Side-chain swaps in a minibinder against a tautomerase

The target was a tautomerase from Bacteroidota.

Target sequence: MPYIQLEVRNHYPIETKKALAKAIGKAYAEIMEADIRRITVTIRELGDGSIWRCSEDEPWPAAIMMCDIRSGRPESMREELSKALVLLCNTHLELAVNELNIEFTQHSGDEMYHQWLGRLSDDWKPGGN

Starting binder: GLKELRKEMLDIMLDALGFADSYAEEAEKDKSEEGKEARKAHKNMYKYANQIFMIFLKAGDDDEEARAEIAKLARAFMKNVKIFAEYVERMKKQ

Backbone model:
């Protein structure tokens, strides 16, 4: 199950977060060729003082997104998704494009229980969502 | 098809938005009419980029009407890029 974890400093209205989660799910499903019903998004509002990007001077409150996905999707799909996610986070949360870092963690399909199959999954392949 | 165009458009749009973002603080501090115009152009860049991306998510790969609408929005996006870029050039010359 694709899992998108977004960590931000600010707090947002529930409807803003719901709209963002909807947009992320749609973008992920289209770009990564996934069933939107399999996508889970968390938005972790850490608050002032709980998230920092380091620098040579003062650290600054930036955002990070962790994308936990099955292995098999090529770099070009992951790169395209990253660009879309940066745009969506700006649109909904007003994060500048340089405020959000995106990390991918990839695992074999057999490290994921697939509820619809009732078994551990396989790696991703084209057409085999 | 539109999937290949989407990839290219995201590259172009994110490059332009990143450029504009790197000068956003200067534009925010500038109370002149030029500063106001630049901030509006920056906001419009994001607006049009979002609209373009939403069309890509809805359209089929061979949707000619979607391709035409994307082209129209891309022209609007690029007009605002030009406005913002000209602002940055004027600011640097001062």
């Amino acid at each position: 199950m694709p899992y998108i974890q977004l960590e931000v400093r600010n707090h947002y209205p529930i409807e803003t977060k719901k709209a963002l989660a909807k947009a992320i799910g749609k973008a992920y499903a289209e770009i990564m060729e996934a069933d939107i019903r399999r996508i889970t998004v968390t938005i972790r509002e850490l608050g002032d003082g709980s998230i920092w990007r380091c620098s040579e001077d003062e650290p600054w409150p930036a955002a990070i997104m962790m994308c936990d996905i099955r292995s098999g999707r090529p770099e070009s799909m992951r790169e395209e998704l990253s660009k879309a996610l940066v745009l969506l986070c700006n649109t909904h949360l007003e994060l500048a494009v340089n405020e959000l870092n995106i990390e991918f963690t990839q695992h074999s399909g057999d490290e994921m229980y697939h509820q619809w199959l009732g078994r551990l999954s396989d790696d991703w392949k084209p057409g085999g969502n | 098809g539109l999937k290949e165009l989407r990839k290219e458009m995201l590259d172009i749009m994110l490059d332009a938005l990143g450029f504009a973002d790197s000068y956003a603080e200067e534009a925010e501090k500038d109370k002149s009419e030029e500063g106001k115009e630049a901030r509006k152009a920056h906001k419009n860049m994001y607006k049009y980029a979002n609209q373009i991306f939403m069309i890509f998510l809805k359209a089929g790969d061979d949707d000619e009407e979607a391709r035409a609408e994307i082209a129209k929005l891309a022209r609007a996006f690029m007009k605002n890029v030009k406005i913002f870029a000209e602002y940055v050039e004027r600011m640097k010359k001062q």

All structures and outcomes described here came from computer predictions, and none was measured.

The first mutant was R6→H, in binder helix 1, where the arginine formed salt bridges with target E30 and E80. In silico, affinity declined sharply relative to the starting design. The mutant could not be placed on the target with confidence. Histidine is shorter than arginine and mostly uncharged, so it probably could not bridge those glutamates.

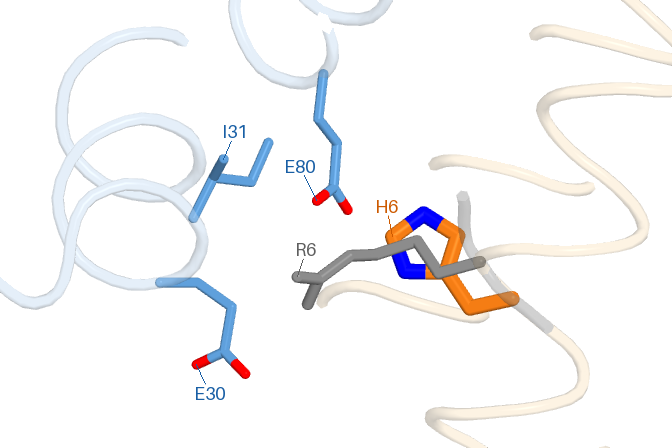
R6→H with target E30, I31 and E80; close-ups show the old side chain in gray, the new one in orange and target residues in blue. These views use one predicted model apiece and draw its polar contacts as dashes; only those that persist from model to model count as bonds in the text.

G18→L/A49→W enlarged a helix 1 glycine that grazed target V97 and a helix 2 alanine that rested on target L87. The pair was predicted to render the binder far less potent at binding than the running best, still the starting design. No reliable binding mode emerged. Crowding was a plausible cause, though either swap could have been responsible.

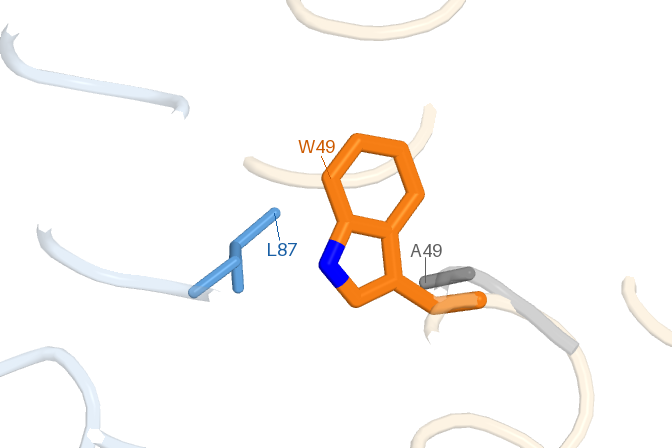
A49→W with target L87.

N50→H replaced a helix 2 asparagine that lay against target T91 and hydrogen bonded to it. Predicted affinity was about maintained, and the swap was not kept. Histidine preserved both interactions and also touched target H92, apparently serving as a comparable substitute.

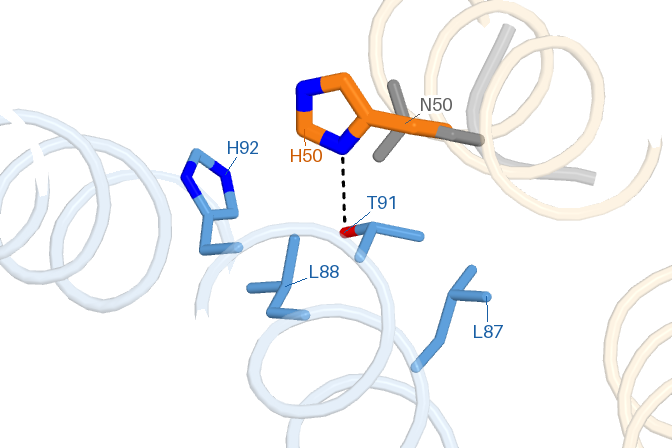
N50→H with target L87, L88, T91 and H92.

A49→R/K58→Q changed the alanine on target L87 and a helix 2 lysine that only brushed target K26. With these swaps, the binder was expected to bind much less tightly. Its placement was too uncertain to assign contacts. A long, charged arginine beside a nonpolar leucine was a reasonable suspect, but its effect was not isolated.

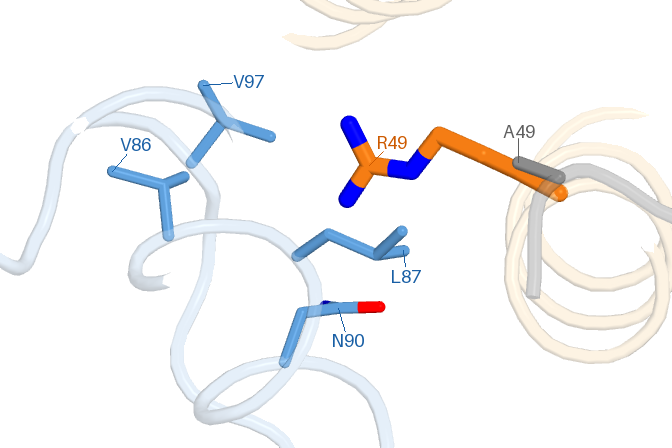
A49→R with target V86, L87, N90 and V97.

E33→P/K58→E altered a helix 2 glutamate with no lasting target contact and the same lysine near target K26. In silico, affinity improved, and this mutant became the running best. Binder E58 formed a salt bridge with target K26, while P33 stayed out of contact. Elsewhere, binder G18 and D21 gained hydrogen bonds with target N98. Replacing like charges with opposite ones probably helped, although the proline could also have contributed.

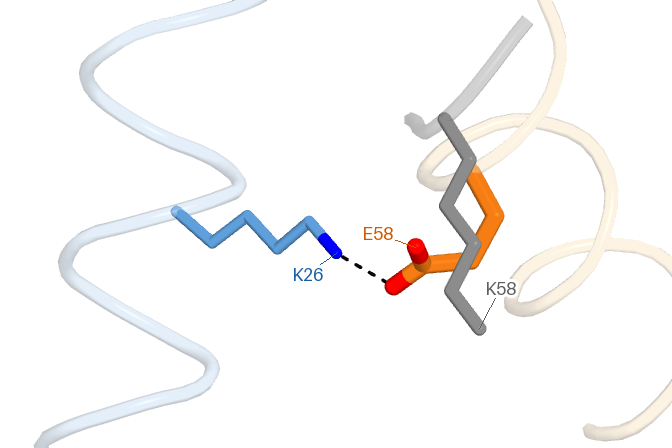
K58→E with target K26.

E28→K reversed a charge in helix 1, at a position with no consistent target partner. The swap was predicted to leave the binder about equally potent at binding, and was not retained. Binder L57 picked up a contact with target K26, but the new lysine found no partner, which likely explained the indifference.

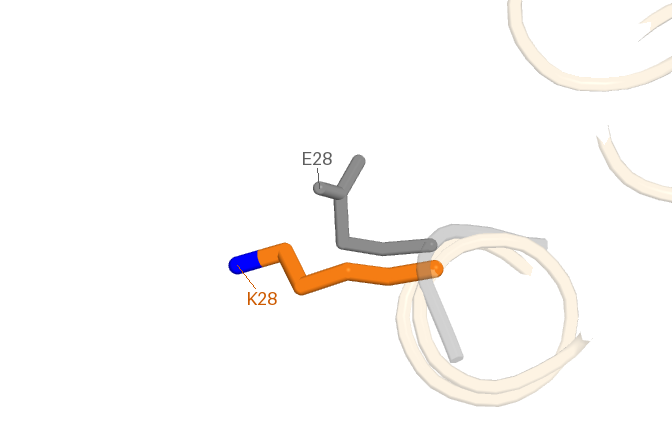
E28→K, with no target residue close enough to draw.

Y87→F removed the hydroxyl from a binder helix 3 tyrosine that made no stable contact with the target. Computed affinity was essentially maintained, so the running best stood. Phenylalanine also stayed off the interface, and binder L57 again touched target K26. The hydroxyl seemed unimportant for recognition.

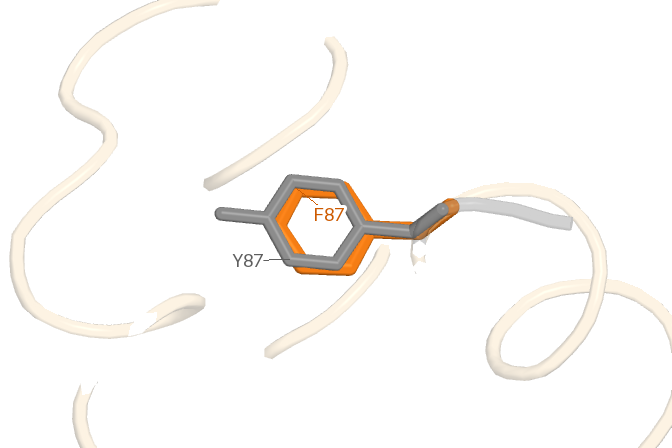
Y87→F, with no target residue near enough to show.

M91→Y changed another helix 3 residue that did not engage the target. The binder was expected to bind about as tightly, and the swap was set aside. The tyrosine made no lasting contact either, suggesting that this position lay outside the binding face.

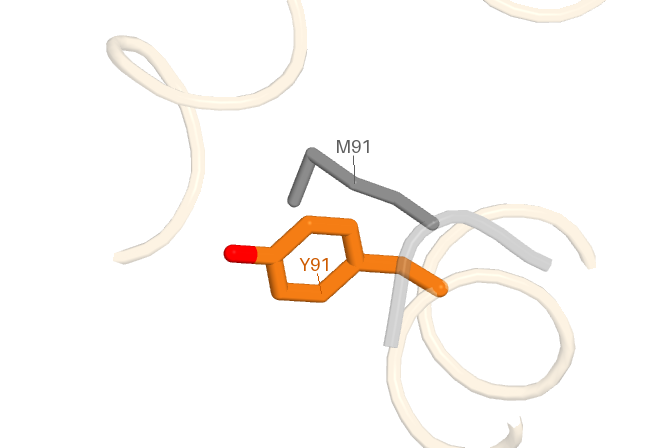
M91→Y, with no target residue within drawing range.

L17→I/A49→Y replaced a helix 1 leucine lying on target V97 and the alanine that now only skimmed target L87. In silico, affinity fell far below that of the running best, and no dependable complex was obtained. Every mutant with a large residue at binder position 49 had fared this way, which suggested limited room there, although each carried a second swap.

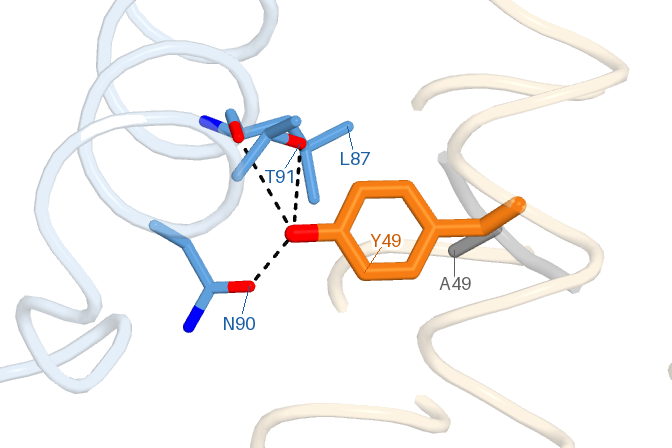
A49→Y with target L87, N90 and T91.

N50→Q lengthened the asparagine, which in the running best touched target L87 and T91 and hydrogen bonded to target N90 and T91. The swap was predicted to make the binder less potent at binding. Glutamine still leaned on target T91 but lost the hydrogen bonds, and binder G18 and D21 lost contacts with target N98. The extra methylene probably moved the amide out of position.

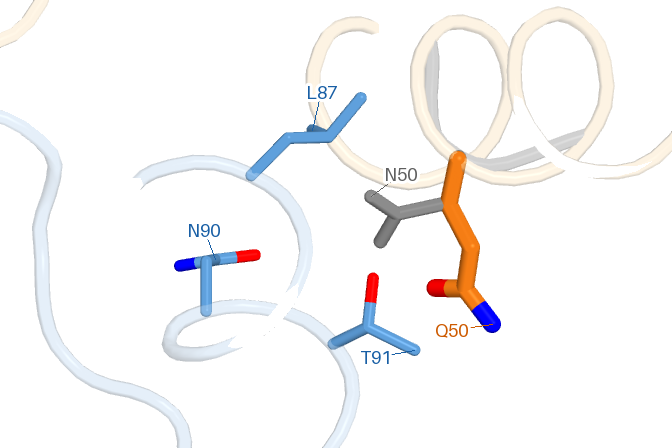
N50→Q with target L87, N90 and T91.

N50→L exchanged that same hydrogen-bonding asparagine for a nonpolar residue of similar shape. Predicted affinity increased greatly, making this the running best. Leucine nestled against target T91 and H92, and binder L10, M13 and L14 all gained contact with target L87, although the links to target N98 disappeared. Leucine may have let both helices settle into hydrophobic packing worth more than the lost hydrogen bonds.

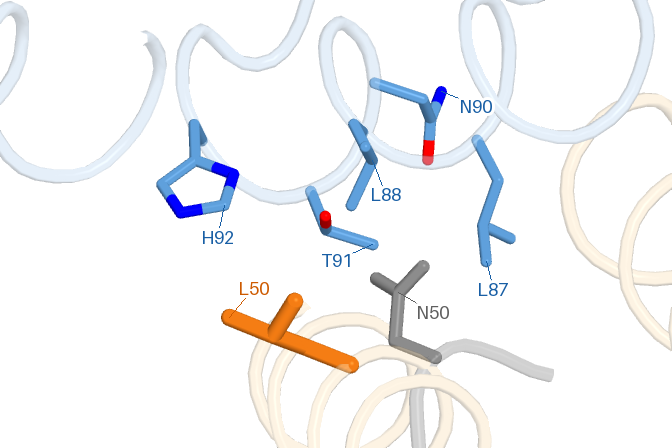
N50→L with target L87, L88, N90, T91 and H92.

K3→R changed a helix 1 lysine that scarcely reached target E30. The binder was expected to bind roughly as tightly, and the swap was not carried forward. Arginine did form a salt bridge with target E30, perhaps adding little because binder R6 already paired with that glutamate.

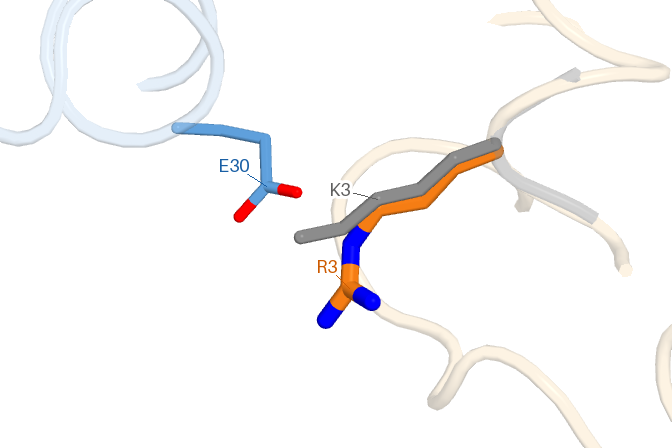
K3→R with target E30.

L50→I replaced the leucine on target T91 and H92 with its isomer. In silico, affinity declined steeply relative to the running best. Isoleucine touched target L87 and T91 but not H92. Binder L10, M13 and L14 lost target L87, while binder A49 gained it and binder D21 and Y46 met target V97. Isoleucine branches closer to the backbone, which probably shifted how the helices sat; hydrophobicity alone seemed insufficient.

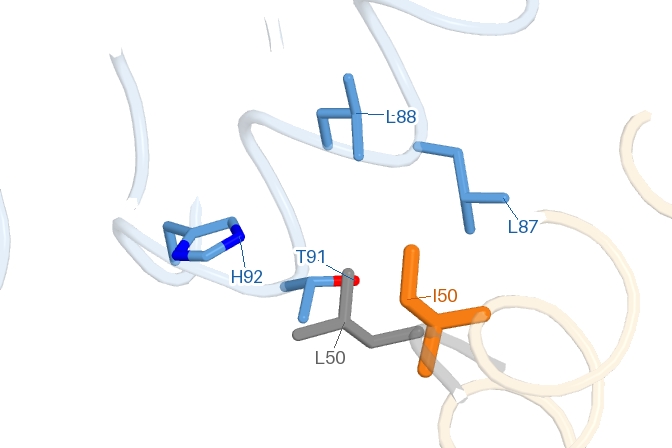
L50→I with target L87, L88, T91 and H92.

L50→V/F53→Y changed that leucine together with a helix 2 phenylalanine seated among target A27, A84, L87 and L88. The pair was predicted to render the binder much less potent at binding, and gave no trustworthy arrangement on the target. Valine branches as isoleucine does, and tyrosine would bring a hydroxyl into a nonpolar patch, so either could have done harm.

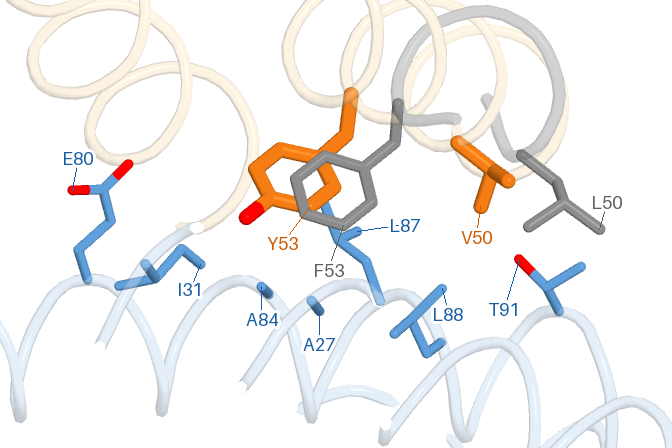
L50→V/F53→Y with target A27, I31, E80, A84, L87, L88 and T91.

Y46→H/L57→F altered helix 2, where the tyrosine lay against target N90, T91 and E94, and the leucine against target K26, A27 and E30. Modelled affinity decreased. Histidine only hydrogen bonded to target N90, and phenylalanine traded target K26 for I31. Binder L17 lost target N90, and binder K43 lost its salt bridge with target E94. Reduced reach at position 46 or added bulk at 57 could have explained the drop.

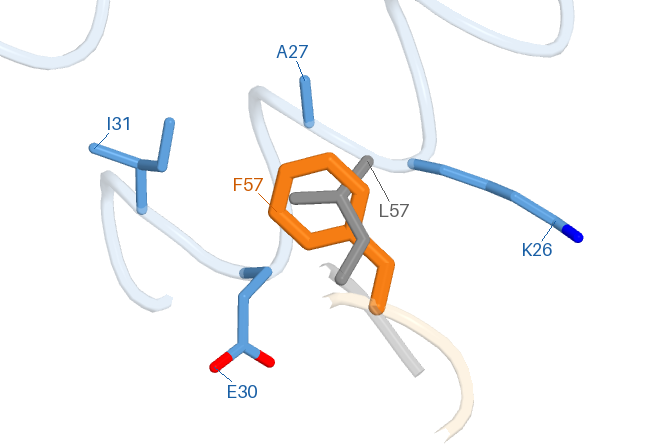
L57→F with target K26, A27, E30 and I31.

G18→L, this time alone, added a side chain where glycine grazed target V97. The binder was expected to bind far less tightly. The leucine did contact target V97, but binder L10 and M13 came off target L87, and binder L17 off target N90. The added bulk seemed to prop helix 1 away from the surface.

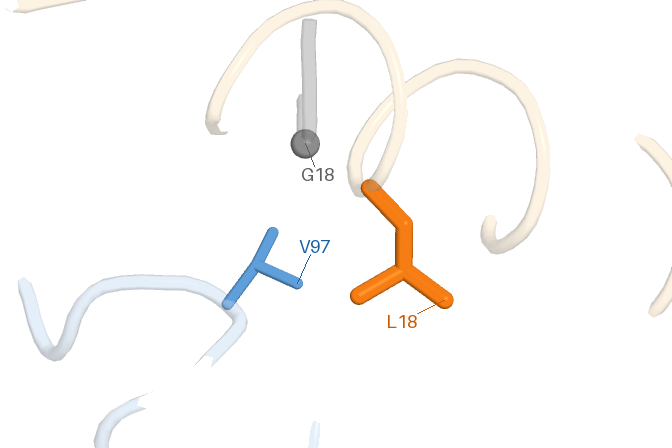
G18→L with target V97.

L50→N/L57→N put amides in place of the leucine on target T91 and H92 and the leucine on target K26, A27 and E30. In silico, affinity dropped far below that of the running best. Binder N50 hydrogen bonded to target N90 and T91, and binder N57 to the backbone of target A23 and A27. However, binder L10 and M13 lost target L87, and binder L14 lost target V86. Undoing N50→L may alone have explained the loss, leaving the cost of L57→N unknown.

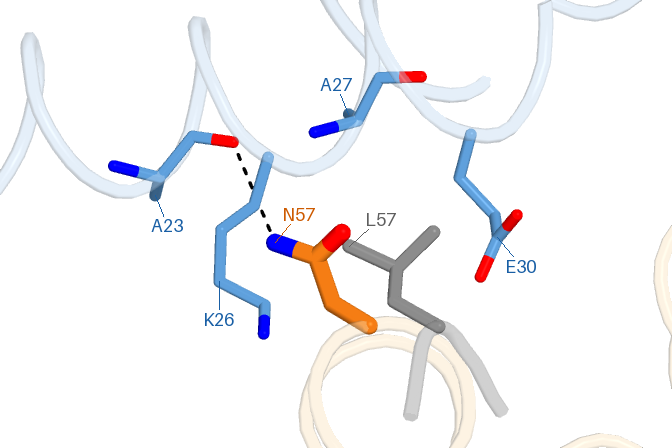
L57→N with target A23, K26, A27 and E30.

Y46→R replaced the tyrosine lying across target N90, T91 and E94. The swap was predicted to make the binder more potent at binding, and the mutant became the running best. Arginine kept those contacts and formed a salt bridge with target E94, which binder K43 gave up. Its long chain probably preserved the packing that histidine had lost while placing a positive charge beside the glutamate.

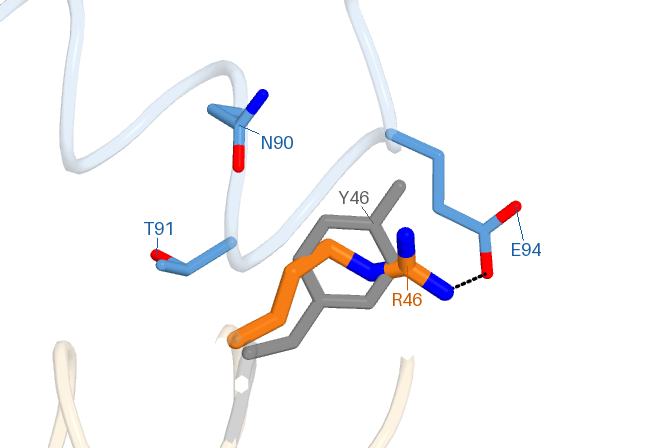
Y46→R with target N90, T91 and E94.

R6→N/D21→A removed the arginine bridging target E30 and E80, and a helix 1 aspartate that touched target A96 and hydrogen bonded to target N90 and the V97 backbone. Predicted affinity decreased. Asparagine hardly reached target E80, alanine kept only target A96, and binder M54 lost target A23. Losing polar anchors along helix 1 was the likely cause, though the swaps' shares could not be separated.

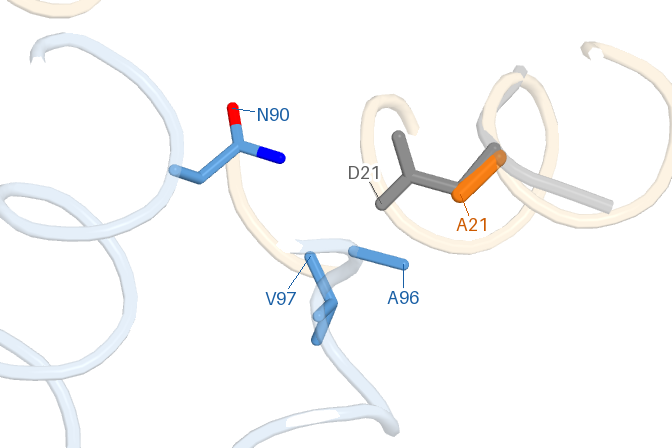
D21→A with target N90, A96 and V97.

The best design overall carried E33→P/Y46→R/N50→L/K58→E. It was predicted to bind much more tightly than the starting design, with a confidently modelled interface.

Final binder: GLKELRKEMLDIMLDALGFADSYAEEAEKDKSPEGKEARKAHKNMRKYALQIFMIFLEAGDDDEEARAEIAKLARAFMKNVKIFAEYVERMKKQ

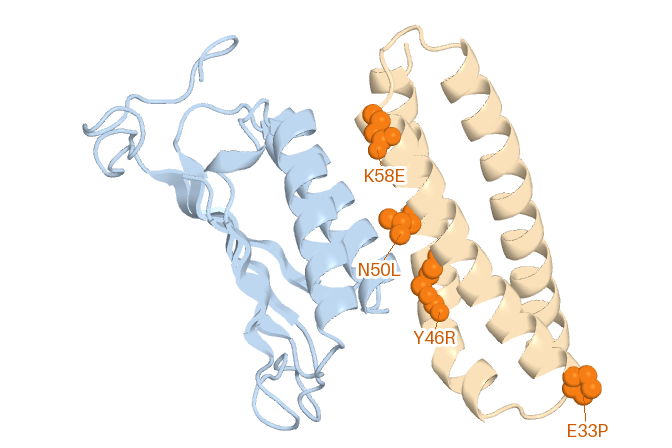
The final complex, with the target in pale blue, the binder in pale orange and side chains that differ from the start as orange spheres.

For this target, the predictions favored a nonpolar center, with binder L10, M13, L14 and F53 gathered around target L87, and binder M54 and L57 against the helix bearing target A23 and A27. The clearest preference was for leucine at binder position 50, against target T91 and H92. Around that center, the favored design matched charges: binder R6 with target E30 and E80, binder D11 with target K83, binder R46 with target E94, and binder E58 with target K26, although E58 was only tested alongside P33. Binder D21 added hydrogen bonds to target N90 and V97.

The predictions argued against shortening binder R6, putting bulk at G18, or using isoleucine or glutamine at position 50. On the weaker evidence of paired swaps, they also favored keeping binder A49 small and leaving D21, F53 and L57 alone. Single swaps away from the interface made little difference, and a new contact tended not to raise predicted affinity when it cost helix 1 its packing against target L87.